Mutational analysis of a nanobody designed against HisH

The target was imidazole glycerol phosphate synthase subunit HisH from Candidatus Bathyarchaeota archaeon.

Target sequence: MLKFAIVNYGVGNLRNVKRGFENLGVNASITNDQKEILESDAIIFPGVGAFAEAMKNLSPIKNELKETITAGKPVFGICLGLQLLFTKSHEGGVSYGLGLVKGEITKILANVKLPHIGWNTIEIARKNPIVEGIPNNSFMYFVHTYIPKPTQEEVTVAETEYGTRFPSIIAKKNVFATQFHPEKSGKTGLKILENFVKIVKR

Starting nanobody, numbered sequentially along the chain: QVQLQESGGGLVQAGGSLRLSCAASGNSISNYLVGWYRQAPGKEREFVAGIFGGRTSYADSVKGRFTISRDNAKNTVYLQMNSLKPEDTAVYYCAALSGSGLSEYWGQGTQVTVSS

Computed backbone of the complex, before any changes:
Amino acid sequence: MLKFAIVNYGVGNLRNVKRGFENLGVNASITNDQKEILESDAIIFPGVGAFAEAMKNLSPIKNELKETITAGKPVFGICLGLQLLFTKSHEGGVSYGLGLVKGEITKILANVKLPHIGWNTIEIARKNPIVEGIPNNSFMYFVHTYIPKPTQEEVTVAETEYGTRFPSIIAKKNVFATQFHPEKSGKTGLKILENFVKIVKR
Amino acid sequence: QVQLQESGGGLVQAGGSLRLSCAASGNSISNYLVGWYRQAPGKEREFVAGIFGGRTSYADSVKGRFTISRDNAKNTVYLQMNSLKPEDTAVYYCAALSGSGLSEYWGQGTQVTVSS
């Protein structure tokens, strides 16, 4: 049975993410213990809290996280968890992330209501195992004000339009992430999580 | 709590049209993602069309033939099905997902049968 570590870098209720993976037959644990994370088959960065606060709480294990991920450990980031993978964020001032994906996190600059809350479509831009069996223009659930701006276009697997276009799914080697909440996106969102489990099993 | 009731199904010849209705009661569905799904005998339930606010999405197999629409005053979502084909034969279900994605409601389904 696969063991996933859901990183607890502060506060919030991570039970929806945990239950999503448990329903797929994964032993998912919410943890901040370095040994448990290093021994896991995959690392999940969930979407709770502010960027700077999350990075402050991750700072004691940041180097070990980066080392194990760079060595090939699979990663799935959700909403805030996607953003933490980037070089830096402008949320509440400049804060530096894990730097696993080159680019910045910036506020949506368009004439639209913020935060972006609700169902919106994803347009698949690039074939990738993370989107296997996901129809183009599927609805996913979003709640965010900030968006990723990767420097390398090839990491963008799907995009969403909300006043501006932004990457809604990214992938780079063993690192995968969504700006939306797949655990709150119904059957199609759960298919994204299932695809990640299949990737880990390979 | 939301209750969904589909109607408008029936028997129709290939090339014909039907309009399905999904009437909601118990609560307004104006902030829900509402979708039509179908299940043919021996197959898994598949997505047909969805609507949220002003956004719509369609399965490739129905694009250009089916149109989803919403009347918030009647708390009802419609599926206009044109140029029907025998492979459209299925039980059609309406589903509503809450704005948080945590609540999911399904109708009982309505049979659509397209004869050649």
């Amino acid at each position: 049975m696969l063991k996933f570590a859901i990183v607890n870098y502060g506060v919030g209720n991570l039970r929806n993410v945990k239950r999503g993976f448990e329903n797929l037959g994964v032993n998912a644990s919410i943890t901040n213990d370095q040994k448990e994370i290093l021994e896991s088959d995959a690392i999940i960065f969930p979407g709770v809290g502010a960027f700077a606060e999350a990075m402050k709480n991750l700072s004691p294990i940041k180097n070990e996280l980066k080392e194990t991920i760079t060595a090939g450990k699979p990663v799935f980031g959700i909403c805030l968890g996607l953003q933490l993978l980037f070089t830096k964020s402008h949320e509440g001032g400049v804060s530096y992330g894990l730097g696993l994906v080159k680019g910045e996190i910036t506020k949506i600059l368009a004439n639209v209501k913020l935060p972006h809350i609700g169902w919106n479509t994803i347009e698949i831009a690039r074939k990738n195992p993370i989107v296997e069996g996901i129809p183009n223009n599927s609805f996913m659930y979003f709640v965010h004000t900030y968006i990723p701006k990767p420097t390398q276009e090839e990491v963008t697997v799907a995009e969403t339009e909300y006043g501006t276009r932004f990457p809604s799914i990214i992938a780079k080697k063993n690192v995968f992430a969504t700006q939306f909440h797949p655990e709150k996106s119904g059957k199609t969102g759960l298919k994204i999580l299932e695809n990640f489990v299949k990737i880990v099993k390979r | 709590q939301v209750q969904l009731q589909e109607s408008g199904g029936g028997l129709v010849q290939a090339g014909g049209s039907l309009r399905l209705s999904c009437a909601a009661s118990g609560n307004s569905i104006s902030n829900y993602l509402v979708g039509w799904y179908r299940q043919a005998p021996g197959k898994e339930r598949e997505f047909v069309a969805g609507i949220f606010g002003g956004r719509t999405s369609y399965a490739d197999s129905v694009k250009g033939r089916f149109t989803i629409s919403r009347d918030n005053a009647k708390n009802t979502v419609y599926l206009q099905m044109n140029s029907l084909k025998p492979e459209d034969t299925a039980v059609y279900y309406c589903a509503a997902l809450s704005g948080s994605g945590l609540s999911e409601y399904w109708g009982q389904g309505t049979q659509v049968t397209v004869s050649s």

All structures and binding effects described here were computed, not measured.

Round 1 tested L33A in CDR1, where the leucine rested against target W119 and F139. Computed binding went down sharply from the starting design. No reliable pose emerged, probably because a methyl group could not fill the space beside the two aromatic rings.

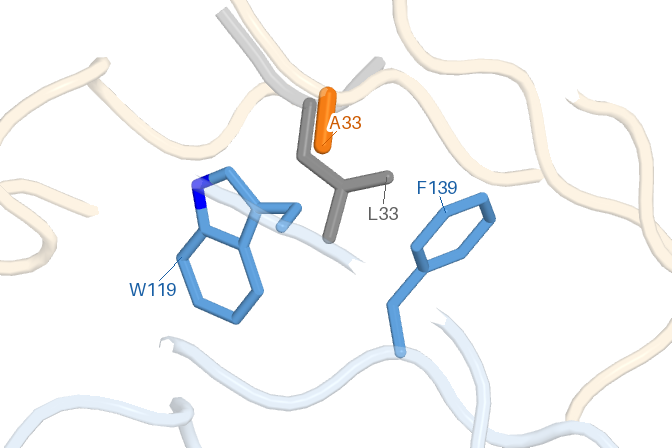
L33A beside target W119 and F139, with the old side chain in gray, the new one in orange and target residues in blue. In every panel, a dashed line is a polar contact in that particular model; the discussion ignores those that don't recur across predictions.

In round 2, L33W put a large aromatic side chain at the same contact with target W119 and F139. This variant underperformed badly in silico and could not be placed with confidence. The indole was presumably too bulky for the space that leucine occupied.

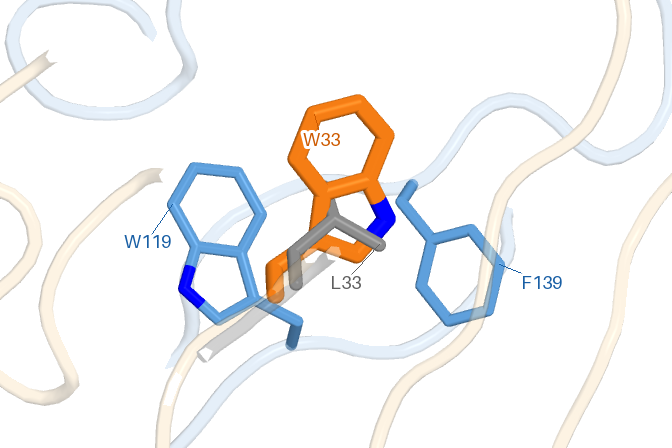
L33W with target W119 and F139.

Round 3 introduced S98L in CDR3, at a serine whose backbone hydrogen-bonded to target W119. Computed binding was essentially unchanged, and the mutation was not kept. The leucine only grazed W119 and the hydrogen bond disappeared, suggesting that this bond contributed little.

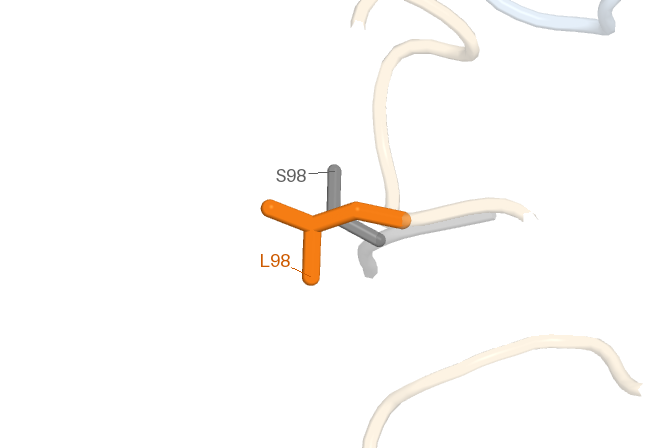
S98L, with no target residue near enough to be drawn.

Round 4 shortened the leucine lying against target W119 and F139 through L33V. The variant was predicted to bind far more weakly, and no dependable complex was obtained. Valine is hydrophobic but branches closer to the backbone and has less reach. Together with alanine and tryptophan, it suggested that this site depended on leucine's size and shape.

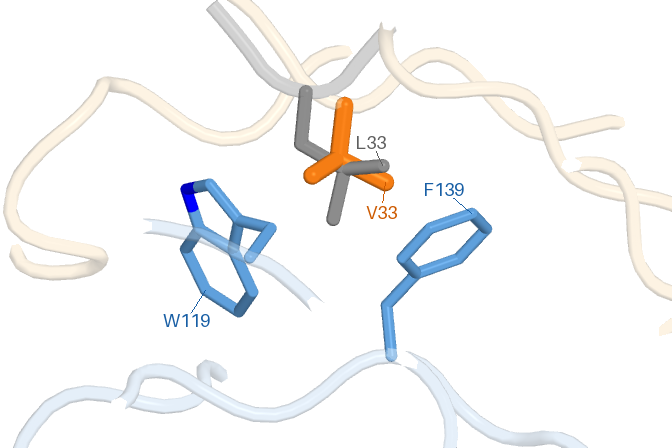
L33V next to target W119 and F139.

In round 5, I51L altered a CDR2 residue that just brushed target F139. The modelled interface deteriorated, leaving the starting design as the running best. Leucine made the same marginal contact, so the contacts did not explain the loss.

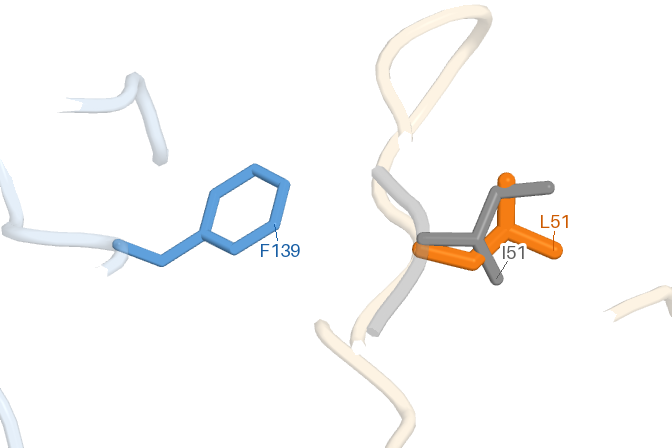
I51L with target F139.

Round 6 made L97Q in CDR3, where the leucine lay against target W119. The variant outperformed the starting design in silico and became the running best. Glutamine still packed against W119, and no new contact accounted for the gain. Its methylene groups may have preserved the packing while its amide better suited a partly exposed position.

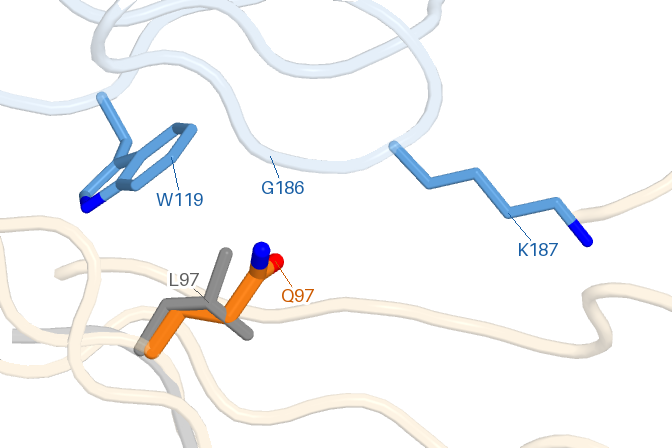
L97Q among target W119, G186 and K187.

Round 7 added F52L to the L97Q design, in which this CDR2 phenylalanine sat against target G118 and W119. Computed binding went down steeply, and the nanobody had no well-defined placement. Glycine leaves the target backbone accessible, and a flat ring may have covered that surface in a way that branched leucine could not.

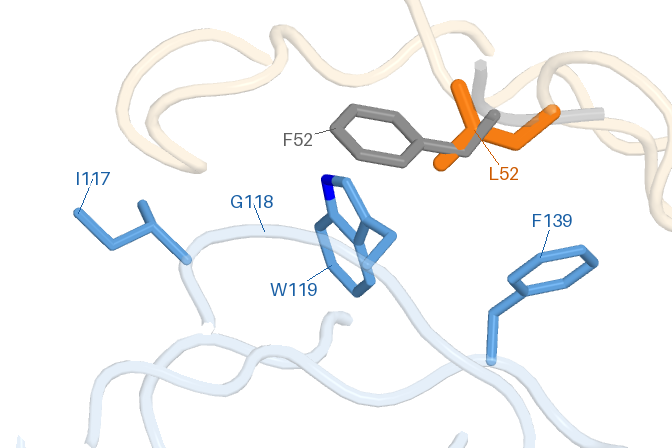
F52L with target I117, G118, W119 and F139.

In round 8, F52Y added a hydroxyl to the ring that contacted target G118 and W119. The variant was predicted to bind more weakly than the running best and was set aside. Tyrosine kept both contacts and also reached target F139, while binder S98 regained its backbone hydrogen bond to W119. These contacts did not account for the decline, although partial burial of the hydroxyl might have carried a cost.

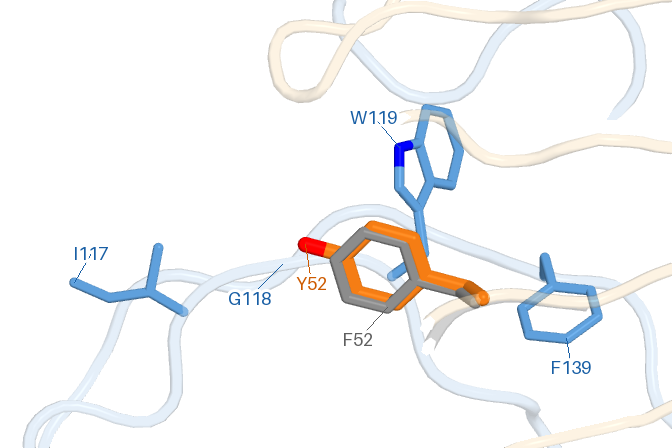
F52Y beside target I117, G118, W119 and F139.

Round 9 tested F52T, exchanging the ring over target G118 and W119 for a small polar side chain. The modelled interface deteriorated severely, with no trustworthy pose. Threonine probably offered too little nonpolar surface to replace the ring.

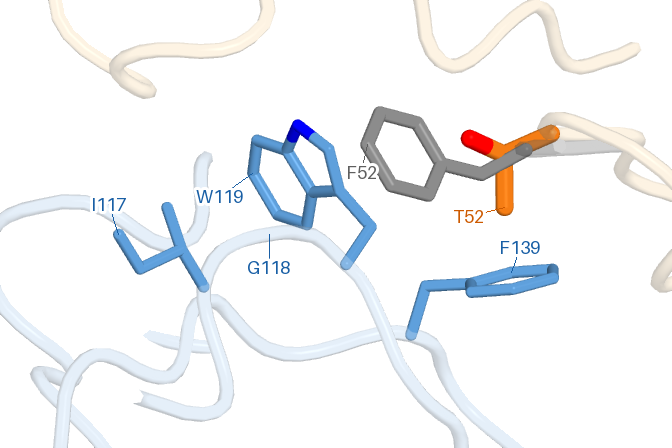
F52T with target I117, G118, W119 and F139.

In round 10, G99V gave a side chain to a CDR3 glycine that only skimmed target W119 and Y141 in the running best. Computed binding went down, and glycine was retained. Valine packed against Y141 and hydrogen-bonded to it through its backbone, and binder S98 again bonded to target W119. The added contacts may have been outweighed by strain, since valine allows fewer loop conformations than glycine.

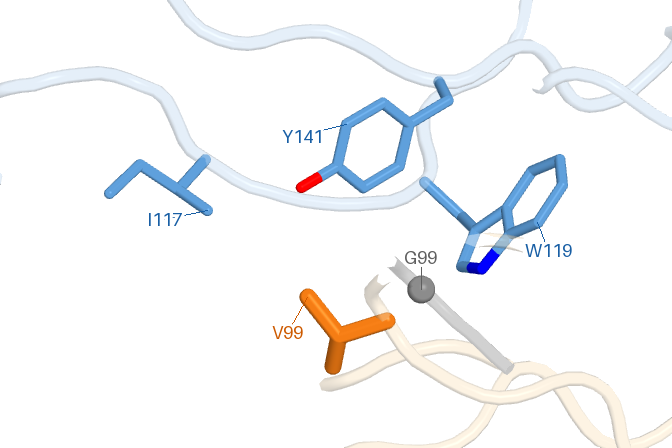
G99V with target I117, W119 and Y141.

Round 11 introduced S103D at a CDR3 position that had no persistent contact with the target. The variant was predicted to bind more tightly, making L97Q+S103D the running best. Aspartate formed no lasting contact either, but the backbone hydrogen bond from binder S98 to target W119 returned. Because that bond had also appeared in rejected variants, it was unlikely to be the whole explanation. An effect on loop conformation or longer-range electrostatics was possible.

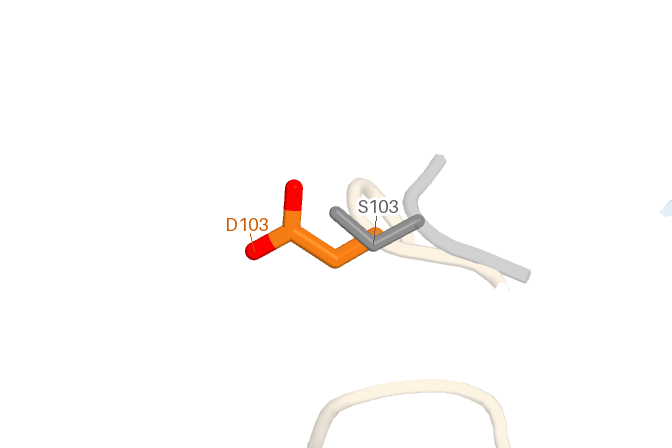
S103D, with no target residue close enough to appear.

Round 12 used F52M to place a flexible thioether where phenylalanine met target G118 and W119. It underperformed the running best by a wide margin in silico and gave no reliable binding geometry. Methionine is hydrophobic and fairly large, so the result suggested that the rigid, planar shape of the ring mattered as well.

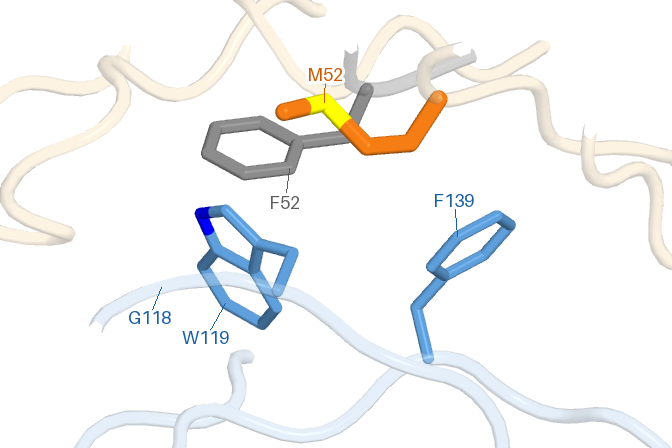
F52M near target G118, W119 and F139.

In round 13, R55Y replaced a CDR2 arginine that hydrogen-bonded to target N120 and the backbone of target W119, and packed against N120 and F139. The modelled interface deteriorated, so arginine stayed. Tyrosine preserved the N120 bond and the packing, but bonded to the backbone of target E161 instead of W119. The long, charged arginine probably anchored the W119 segment in a way the new bond could not match.

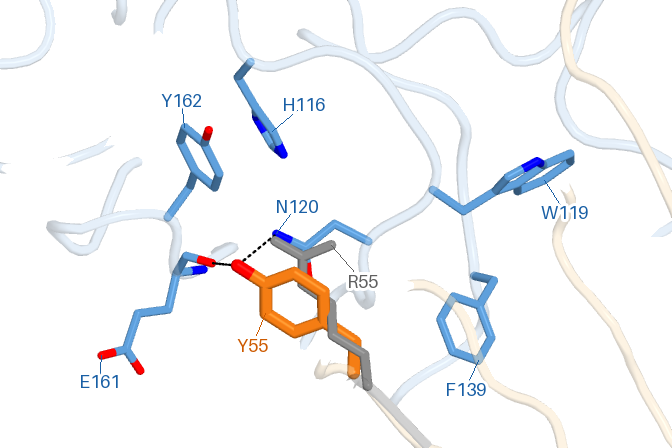
R55Y with target residues including W119, N120, F139 and E161.

Round 14 tested F52D, putting a carboxylate in place of the ring against target G118 and W119. Computed binding went down drastically, and no convincing pose was found. Aspartate likely combined the loss of ring packing with the cost of stripping water from a charge.

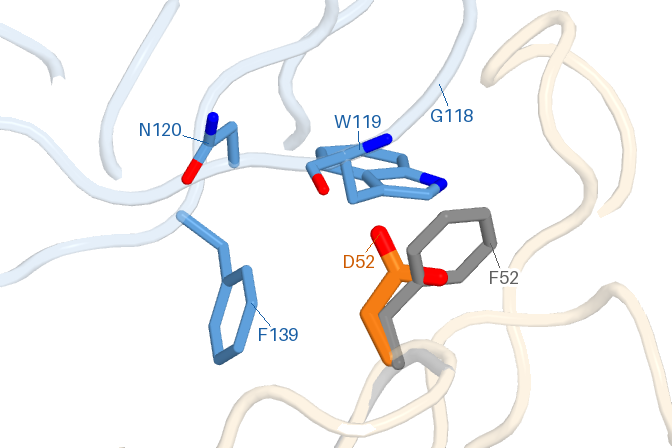
F52D laid onto the earlier design's pose, with target G118, W119, N120 and F139.

In round 15, S57T modified a CDR2 serine that hydrogen-bonded to the backbone of target N137 and packed against N137 and F139. The variant was predicted to bind more weakly and was not carried forward. Threonine retained the bond and the F139 contact but no longer packed against N137, perhaps because its extra methyl group disturbed a close fit.

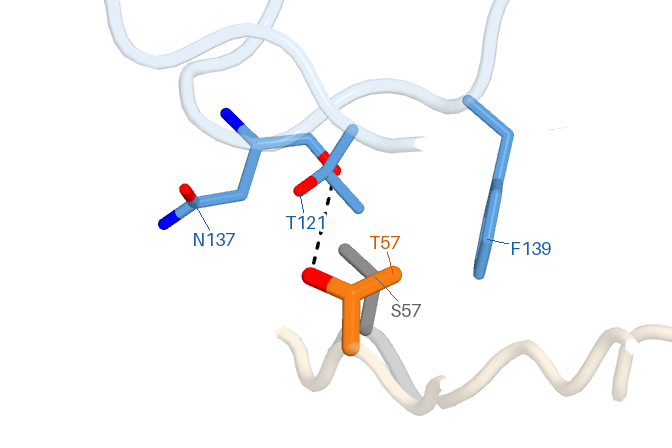
S57T with target T121, N137 and F139.

Round 16 made L102N in CDR3, where the leucine had only a glancing contact with target N16. The modelled interface improved, and the mutation joined the running best. Asparagine lightly touched target N16 and K184, while the backbone hydrogen bonds from binder S98 to target W119 and from binder G99 to target Y141 were lost. The contacts did not readily explain the gain, but an amide may have suited these polar surroundings better than leucine.

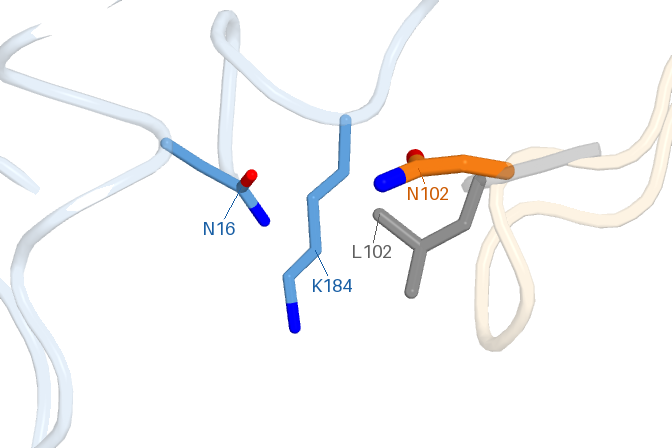
L102N with target N16 and K184.

The best design overall was L97Q+S103D+L102N. It was predicted to bind far more tightly than the starting nanobody, and its interface was modelled with confidence.

Final sequence: QVQLQESGGGLVQAGGSLRLSCAASGNSISNYLVGWYRQAPGKEREFVAGIFGGRTSYADSVKGRFTISRDNAKNTVYLQMNSLKPEDTAVYYCAAQSGSGNDEYWGQGTQVTVSS

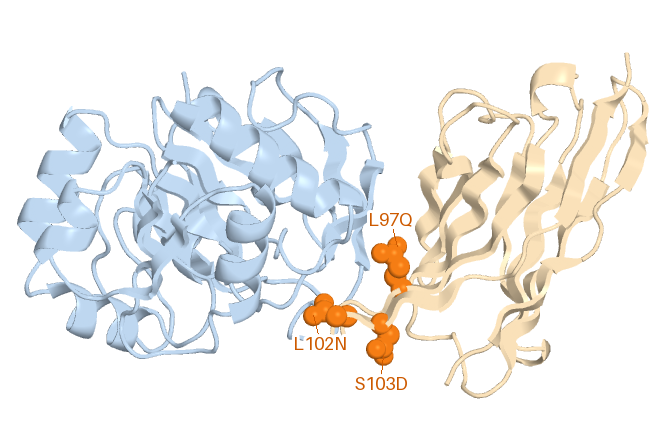
The final complex, with the target in pale blue, the nanobody in pale orange and side chains that differ from the start as orange spheres.

Taken together, the predictions favored a binder that covered target W119 and F139 and the neighboring G118 with closely fitting side chains. Binder position 33 called for leucine, with smaller and larger replacements both strongly disfavored. Position 52 called for phenylalanine: tyrosine was the least damaging alternative, and every nonaromatic residue tried caused a large predicted loss. Beside this hydrophobic center, the models preferred arginine at 55, bonding to target N120 and the W119 backbone, and a small serine at 57, bonding to the target N137 backbone. Isoleucine at binder position 51 and glycine at 99 were each preferred to the one alternative tested.

All the computed gains came from polar mutations in CDR3: glutamine at 97, which still packed against target W119, and asparagine at 102 and aspartate at 103, which made little or no direct contact. The predictions thus favored preserving the CDR1 and CDR2 contacts and making these CDR3 positions more polar. They argued against resizing the central side chains, or choosing a mutation merely because it added contacts or hydrogen bonds.